Fitting a nanobody to the epsilon subunit of ATP synthase

How does a binder grip a surface built mostly of β-strands, where greasy side chains lie among charged ones and exposed backbone? Covering the former is favorable, but burying polar groups is costly unless they find partners. That is the problem posed by this site on the F0F1 ATP synthase epsilon subunit from an Omnitrophica bacterium.

The target sequence is: MEPFYELKVLTPKGAVYAGQVIHALVPAEDGFIGVLANHAPYVSSSSGGRFEVRERNDHLIKFRAGAGFFEVANNQATFFTQTWEPL

The starting nanobody is: EVQLVESGGGLVQAGGSLRLSCAASGRTDSTVHMGWFRQAPGKERTFVARIYLSTGKTYYADSVKGRFTISRDNAKNTVYLQMNSLKPEDTAIYYCAATVAELNSPIINYWGQGTQVTVSS

Backbone model:
């Protein structure tokens, strides 16, 4: 079983995504970053863009995210944003 | 806390249709998505369908795509699974699931008790 982490996406209206994820492509400050399980603690602003998630069941899901910020530590990741659109 | 109650399971002939319902009660305002999983005898529980409550976007396992449709009725906090063109391979206990997420807590998955669907040839 591949290692995974928990990812939440939060807006002012509440959570719009939650899942157990093996990889995410996250629009970070200096470009896109790939986030795997056991990632070192990391915080970055985001101007938004493509956000892709591969869940534990091999579900690939694509989104367009608004600006916000991303944090991950201890296999818990959160992306805070104003808008979140499934593609 | 969220409580989930499934209904609508039963015995149906191959090629037939069945509609499952899942009523959610309790504190449902933090629920991100609801969905259906199924477990055949001696097998692991597998994903069937999911609907995101904020957008209505749906996702399906490849094995049911085109035959099953997940939908919702937000006024009653009820999610449905319309199952058409049923096959004996669809025989399983079907579980409703809800995923709750809040800012300062882990993701929580809630499960119903399950409803049996049996498809005879």

Residues are numbered sequentially along each chain, without an antibody numbering scheme. All structures are computed, and each effect comes from comparing predicted interfaces rather than from measurement.

At the start, the binder's CDR1 loop rests on target Ala15 to Ala18, CDR2 reaches from target Tyr17 to Ile61 and Pro86, and CDR3 runs beside target Lys8. Each trial alters the parent sequence, meaning the best design so far.

1. Could Tyr52→Trp, Ser54→Gly and Lys57→Arg boost the binder's predicted affinity? No, they likely reduce it. In the parent sequence, these CDR2 residues include Tyr52, resting on target Tyr17, and Lys57, resting on target Pro86, while Ser54 only grazes target Val16. The variant has no reliable placement. A larger ring at 52 may crowd the interface, but its effect cannot be separated from the others.

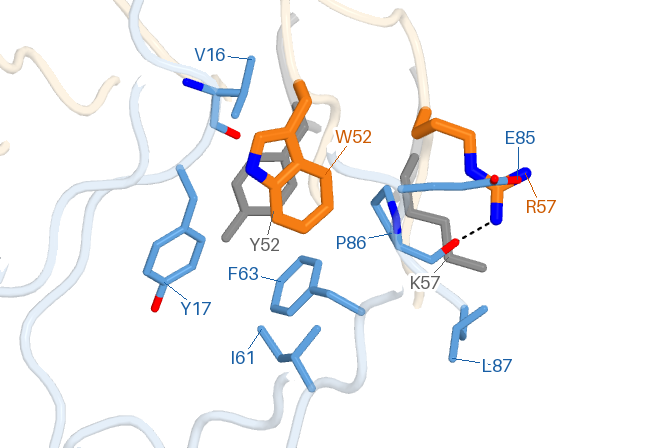
Tyr52→Trp and Lys57→Arg near target Tyr17, Ile61 and Pro86, with old side chains gray, new ones orange and target residues blue. Only one of the repeated predictions is pictured each time, with dashes for its possible hydrogen bonds; the text counts only contacts that most of the models share.

2. Would you expect Glu102→Tyr, Leu103→Asn and Asn104→Tyr to destabilise the complex? Yes, it is likely destabilised. In CDR3, the backbones of Glu102 and Leu103 hydrogen-bond to target Lys8, which Asn104 scarcely reaches, and Leu103 covers target Leu10 and Phe80. Polar asparagine may suit that greasy patch poorly, though the variant's position is too uncertain to tell.

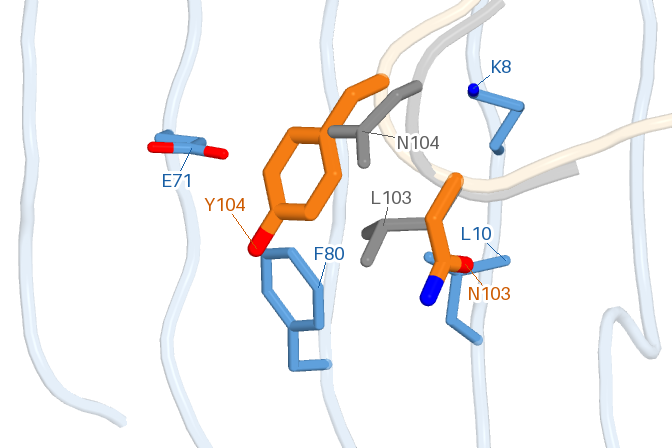
Leu103→Asn and Asn104→Tyr beside target Lys8, Leu10 and Phe80.

3. Is the variant with His33→Phe, Tyr52→Leu and Ser105→Glu predicted to bind worse than the parent sequence? No, it is predicted to bind better, and it becomes the new parent sequence. In CDR1, Phe33 trades histidine's hydrogen bond to the target Ala18 backbone for contact with target Tyr17. Leu52 keeps Tyr17 and adds target Ile61, while Glu105 preserves the backbone bond to target Lys8. Binder Ser54 now bonds to the target Val16 backbone and binder Arg50 to target His59, although Val32 and Lys57 lose some packing. Better nonpolar fit around Tyr17 is plausible, but the three substitutions share the credit.

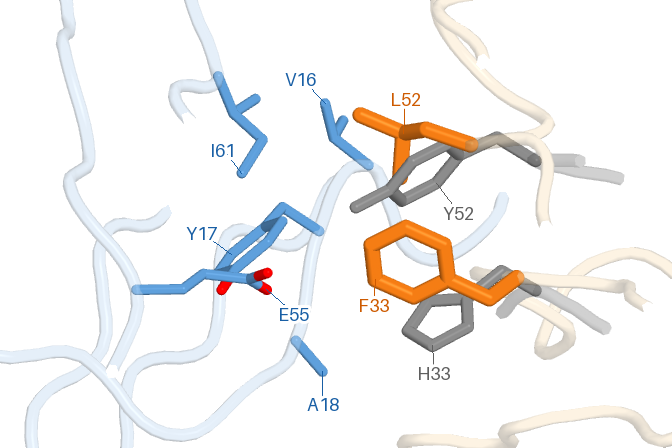
Tyr52→Leu and His33→Phe around target Tyr17, Ala18 and Ile61.

4. How does the variant with Ser54→Glu, Thr55→Met and Glu105→Leu fare against the target? It fares worse in the prediction. Glu54 stays against target Val16 but loses serine's hydrogen bond and its contact with target Trp84. Met55 moves from target Pro86 to Val16 and Trp84, and Leu105 retains the backbone bond to target Lys8. A charge beside nonpolar residues may cost more than methionine recovers.

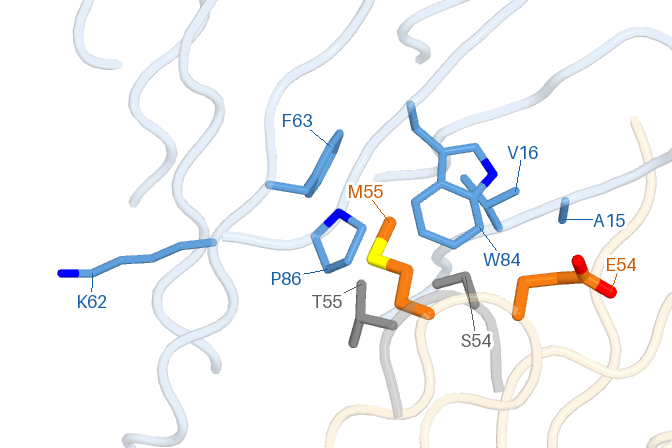
Thr55→Met and Ser54→Glu near target Val16, Trp84 and Pro86.

5. Suppose Leu52→Glu, Ser54→Gly and Tyr59→Gly were introduced. What would happen to binding? It would probably weaken sharply, and no dependable pose emerges. Leu52 normally touches target Tyr17 and Ile61, while binder Tyr59 lies on target His59 and Ile61 and bonds to the target Leu60 backbone. Removing that ring and the Ser54 hydroxyl, while making 52 acidic, probably strips CDR2 of much of its grip.

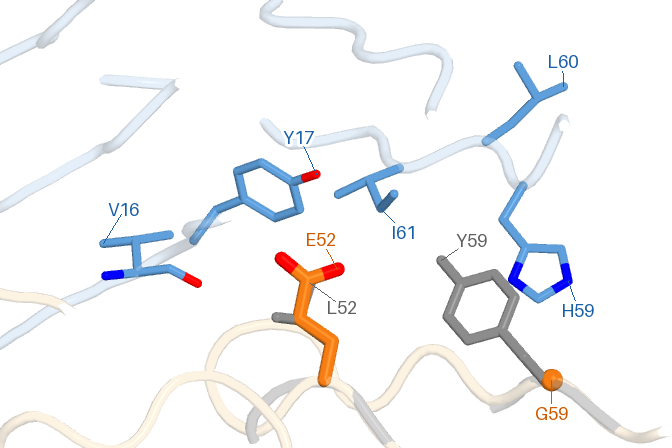
Leu52→Glu and Tyr59→Gly, laid onto the earlier design's pose, with target Tyr17, His59 and Ile61.

6. Could Arg50→Thr, Lys57→Ser and Glu105→Asp strengthen predicted binding? No, they likely reduce it greatly, leaving the pose unresolved. Binder Arg50 forms a salt bridge with target Glu55 and a hydrogen bond with target His59, and threonine is too short and uncharged to replace it. That is the likeliest cause, since Lys57 has no steady partner and residue 105 bonds through its backbone.

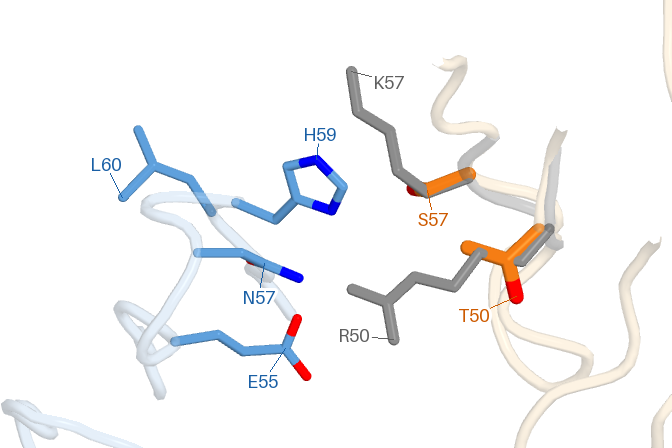
Arg50→Thr and Lys57→Ser, laid onto the earlier design's pose, near target Glu55 and His59.

7. Would you expect Ser54→Gly, Lys57→Arg and Tyr59→Phe to destabilise the complex? Yes, it is likely less stable. Phe59 keeps its ring on target His59 and Ile61 but loses the bond to the target Leu60 backbone, which Arg57 now supplies. Gly54 gives up the bond to target Val16 and only brushes target Trp84, and binder Leu52 leaves target Tyr17. The new arginine contact apparently cannot cover these losses.

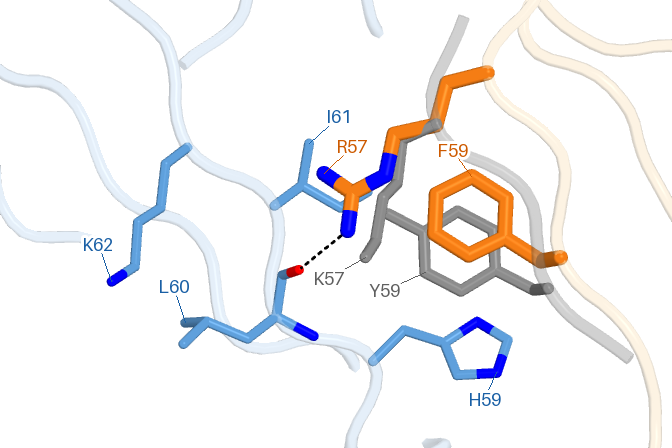
Tyr59→Phe and Lys57→Arg alongside target His59, Leu60 and Ile61.

8. Is the Ser54→Val variant expected to bind worse than the parent sequence? Yes, worse, and its placement is uncertain. Ser54 sits against target Val16 and Trp84 and bonds to the Val16 backbone. Valine is branched and has no hydroxyl, so this single substitution suggests that a small polar side chain suits the present arrangement of CDR2.

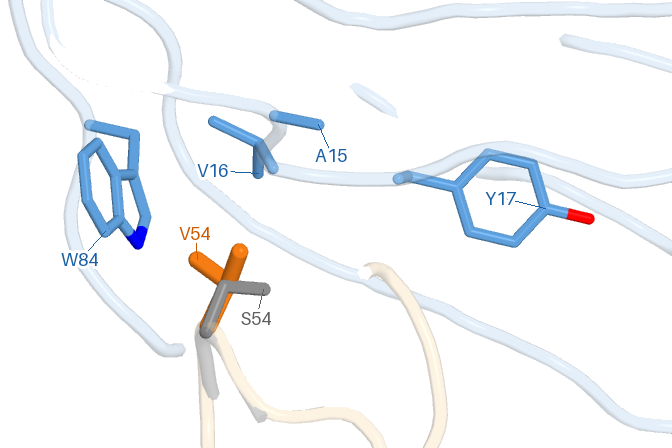
Ser54→Val, laid onto the earlier design's pose, beside target Val16 and Trp84.

9. How does the variant with Ser54→Tyr, Thr55→Ile and Tyr59→Leu compare with the parent sequence? It fares far worse in the prediction, without a trustworthy pose. Previously, Ser54 and Tyr59 bond to the backbone of target Val16 and Leu60 respectively, and Thr55 touches target Pro86. Tyrosine at 54 is much bulkier and leucine at 59 has no hydroxyl, so both bonds may be lost together.

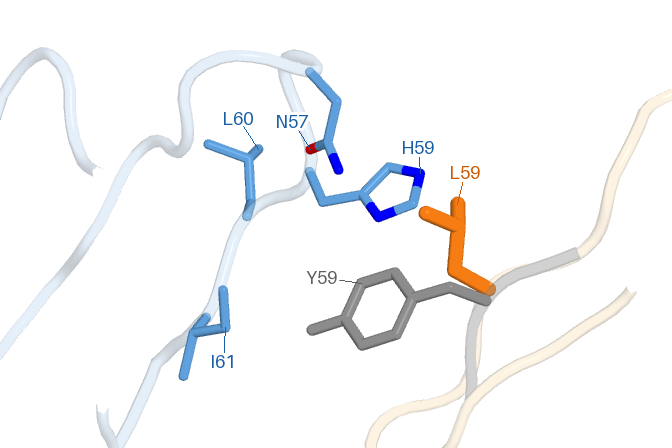
Tyr59→Leu, laid onto the earlier design's pose, near target His59, Leu60 and Ile61.

10. Suppose Ser54→Phe were introduced alone. What would happen to binding? It would probably become much weaker. Target Val16 and Trp84 might seem inviting neighbors for an aromatic ring, yet the variant cannot be placed with confidence. Phenylalanine cannot reproduce serine's hydrogen bond to Val16, and it may be too large for the space.

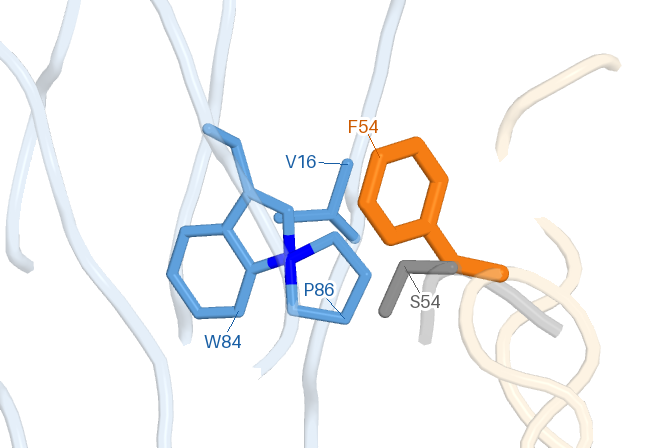
Ser54→Phe with target Val16, Trp84 and Pro86.

11. Could Ser54→Val, Asn104→Asp and Glu105→Asp raise predicted affinity? No, they likely lower it. Val54 loses serine's hold on target Val16 and Trp84 and merely skims target Ala15. Binder Leu52 shifts from target Tyr17 to Val16, and Arg50 loses its bond to target His59. The aspartates add nothing evident: Asp104 still hardly meets target Lys8, and Asp105 keeps the existing backbone bond. The cost therefore seems to lie in CDR2.

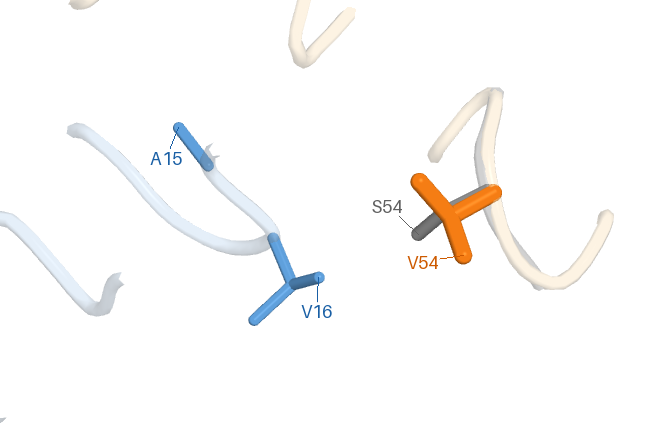
Ser54→Val near target Ala15 and Val16, with the old binder laid onto the new pose.

12. Would you expect Leu52→Ile, Tyr59→His and Ile107→Val to destabilise the complex? Yes, it is likely destabilised severely. The original residues cover target Tyr17 and Ile61 (from 52), His59 and Ile61 (from 59), and Glu6 and Ala18 (from 107). Modest changes of shape may add up across CDR2 and CDR3, but with no credible pose, the contacts do not explain so large a loss.

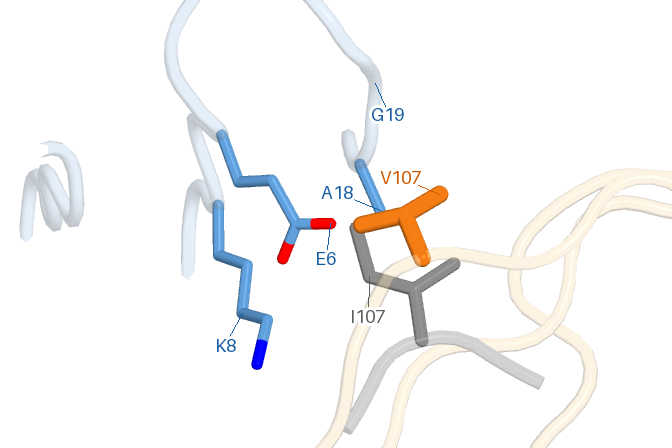
Ile107→Val beside target Glu6, Lys8 and Ala18.

13. Is the Ser54→Tyr variant predicted to be a worse binder than the parent sequence? Yes, it is. Tyr54 still touches target Val16 but loses the hydrogen bond and target Trp84. Binder Val32 and Lys57 regain contacts, yet Leu52 leaves target Tyr17, and both Arg50 and Tyr59 let go of target His59. Bulk at 54 appears to disturb the rest of the loop.

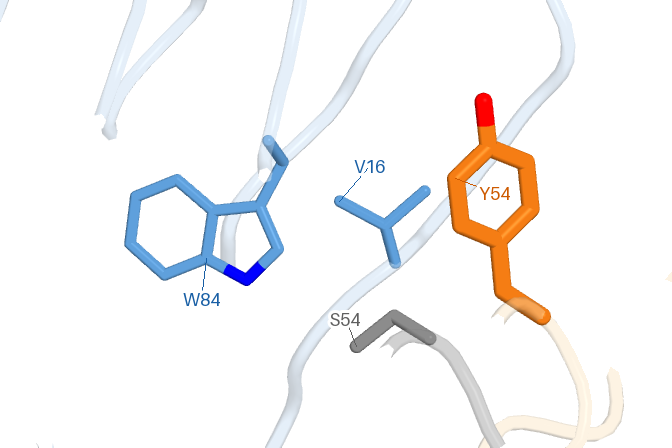
Ser54→Tyr next to target Val16 and Trp84.

14. How does the variant with Arg50→Glu, Ala101→Gly and Ile107→Pro fare? It is predicted to fare much worse, with no convincing placement. Glu50 would put a negative charge where arginine pairs with target Glu55. Gly101 removes the methyl group resting on target Lys8, and Pro107 constrains the backbone where isoleucine touches target Glu6 and Ala18. Any of these could contribute.

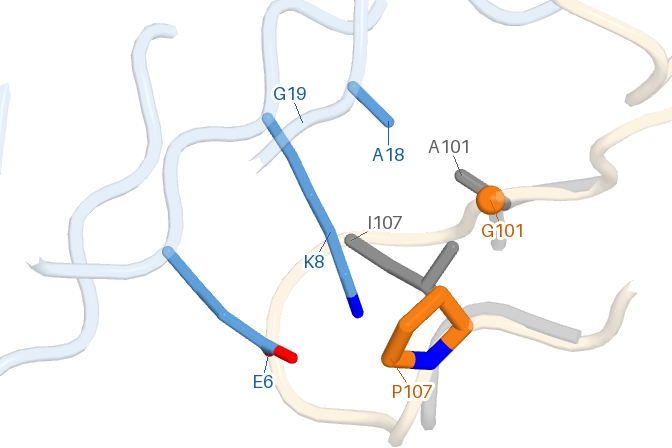
Ile107→Pro and Ala101→Gly, laid onto the earlier design's pose, with target Glu6, Lys8 and Ala18.

15. Suppose Leu52→Val, Ser54→Val and Lys57→Tyr were introduced. What would happen to binding? It would likely improve, and this variant becomes the parent sequence. The pose shifts: Val52 moves from target Tyr17 and Ile61 to Val16, and Val54 gives up serine's hydrogen bond to lie on target Lys13, Gly14 and Val16. Tyr57 settles on target Glu85 and Pro86, where lysine has no steady contact. Binder Val32 recovers target Ala15 and Val16, and Ile107 gains a backbone bond to target Glu6. Binder Phe47 and Arg50 release target His59, and Thr55 leaves Pro86. Since Val54 alone is unfavorable in trial 8, its value seems to depend on its neighbors.

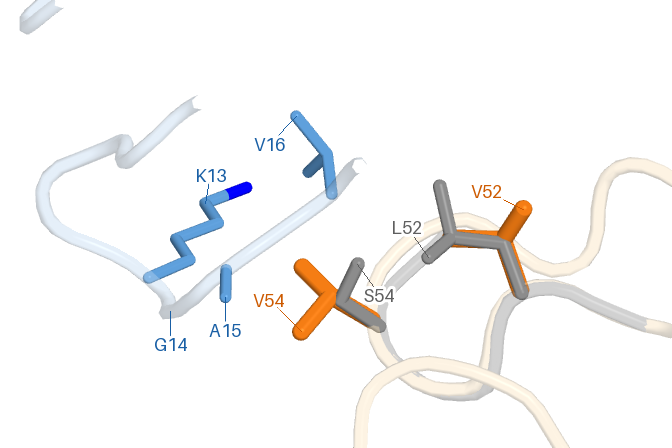
Ser54→Val and Leu52→Val along target Lys13 to Val16, with the old binder laid onto the new pose.

16. Could Leu103→Ile boost predicted affinity? No, binding likely stays level, so the parent sequence keeps leucine. In CDR3, Leu103 rests on target Phe80, whereas its isomer loses that contact and only grazes target Lys8. The Phe80 contact therefore seems to contribute little in this pose.

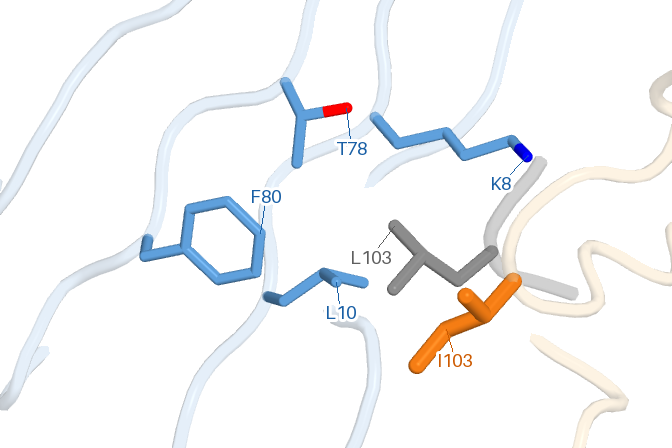
Leu103→Ile near target Lys8, Leu10 and Phe80.

17. Would you expect Val52→Ala, Thr55→Lys and Tyr57→Asp to destabilise the complex? Yes, it is likely far less stable, and no firm pose is found. Alanine offers less surface to target Val16, and lysine brings a charge where Thr55 lightly touches that same residue. Aspartate replaces the ring on target Glu85 and Pro86 with an acid that Glu85 may repel. Together they probably undo the nonpolar fit of CDR2.

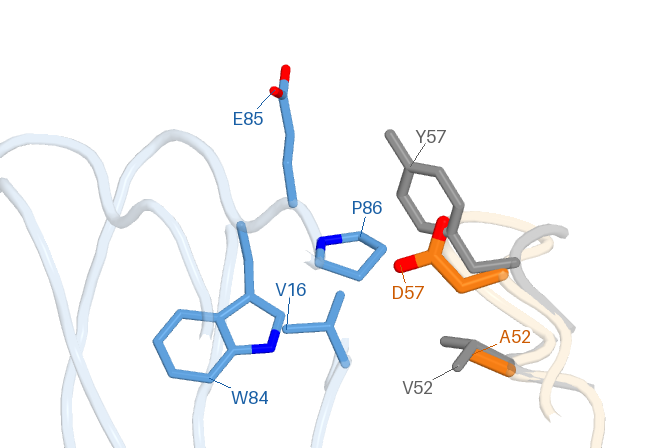
Tyr57→Asp and Val52→Ala, laid onto the earlier design's pose, with target Val16, Glu85 and Pro86.

18. Is the variant with Val32→Phe, Tyr59→Ala and Pro106→Leu expected to bind worse than the parent sequence? Yes, far worse, and its position is indeterminate. Val32 fits against target Ala15 through Ala18, where a ring may not have room. Tyr59 now only brushes target Ile61, Phe63 and Pro86, as Pro106 does target Glu6, although either could also help shape its loop.

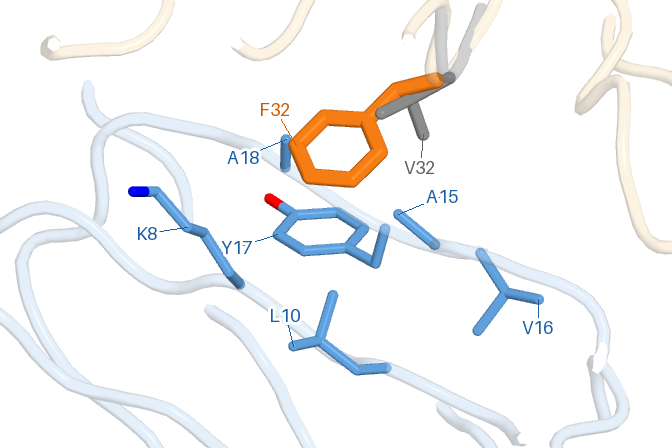
Val32→Phe, laid onto the earlier design's pose, against target Ala15 to Ala18.

19. How does the Thr55→Val variant fare against the target? It fares better in the prediction, and the substitution is kept. Binder Thr55 makes only glancing contact with target Val16, whereas Val55 rests on target Trp84. Exchanging a hydroxyl for a methyl preserves the shape and probably gives the tryptophan ring a more suitable nonpolar neighbor.

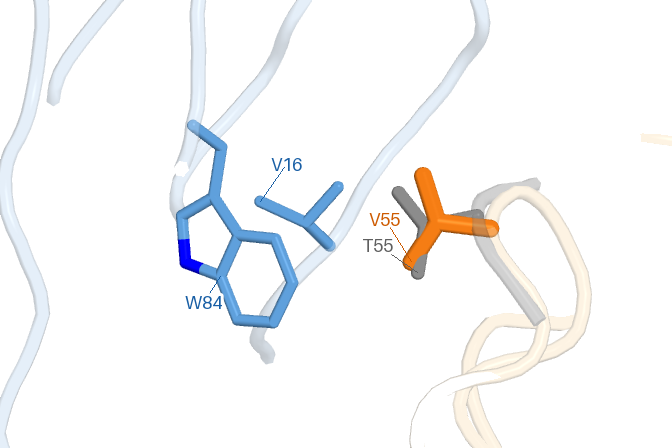
Thr55→Val beside target Val16 and Trp84.

The best design carries His33→Phe, Tyr52→Val, Ser54→Val, Thr55→Val, Lys57→Tyr and Ser105→Glu. It is predicted to bind far better than the start, though its modelled interface is only moderately certain.

Its sequence is: EVQLVESGGGLVQAGGSLRLSCAASGRTDSTVFMGWFRQAPGKERTFVARIVLVVGYTYYADSVKGRFTISRDNAKNTVYLQMNSLKPEDTAIYYCAATVAELNEPIINYWGQGTQVTVSS

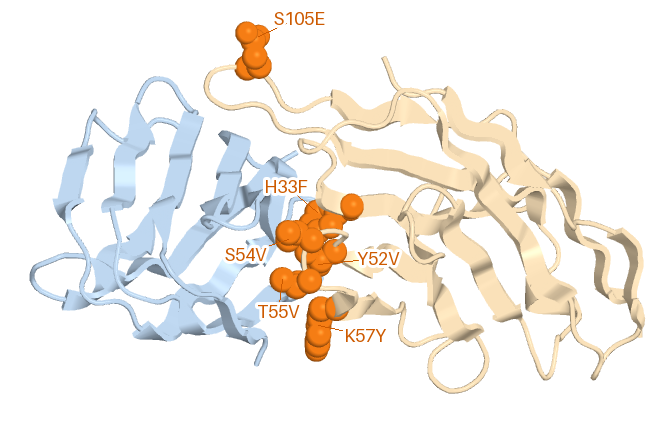
The whole final complex, with the target pale blue, the binder pale orange and side chains that differ from the start shown as orange spheres.

What does this target want from a binder? The predictions favor compact nonpolar side chains along target Lys13 to Ala18, supplied by binder Val32, Val52 and Val54, with Val55 against target Trp84. They favor aromatic rings at binder 33, on target Tyr17; at 57, on Trp84 and Pro86; and at 59, on Ile61. Binder Arg50 provides the positive partner for target Glu55. In CDR3, the backbones of residues 102, 105 and 107 bond to target Lys8 and Glu6, supported by packing from Ala101 and Ile107, while 103 accepts leucine or isoleucine.

The predictions disfavor rings at 54, and valine there is favored only alongside Val52 and Tyr57, with serine preferred beside Leu52. Removing Arg50, replacing Tyr59, enlarging Val32 and adding charges at 52, 54 or 55 all accompany weaker predicted binding, though only in combination with other substitutions. Among the gains, only the exchange of hydroxyl for methyl at 55 is shown on its own.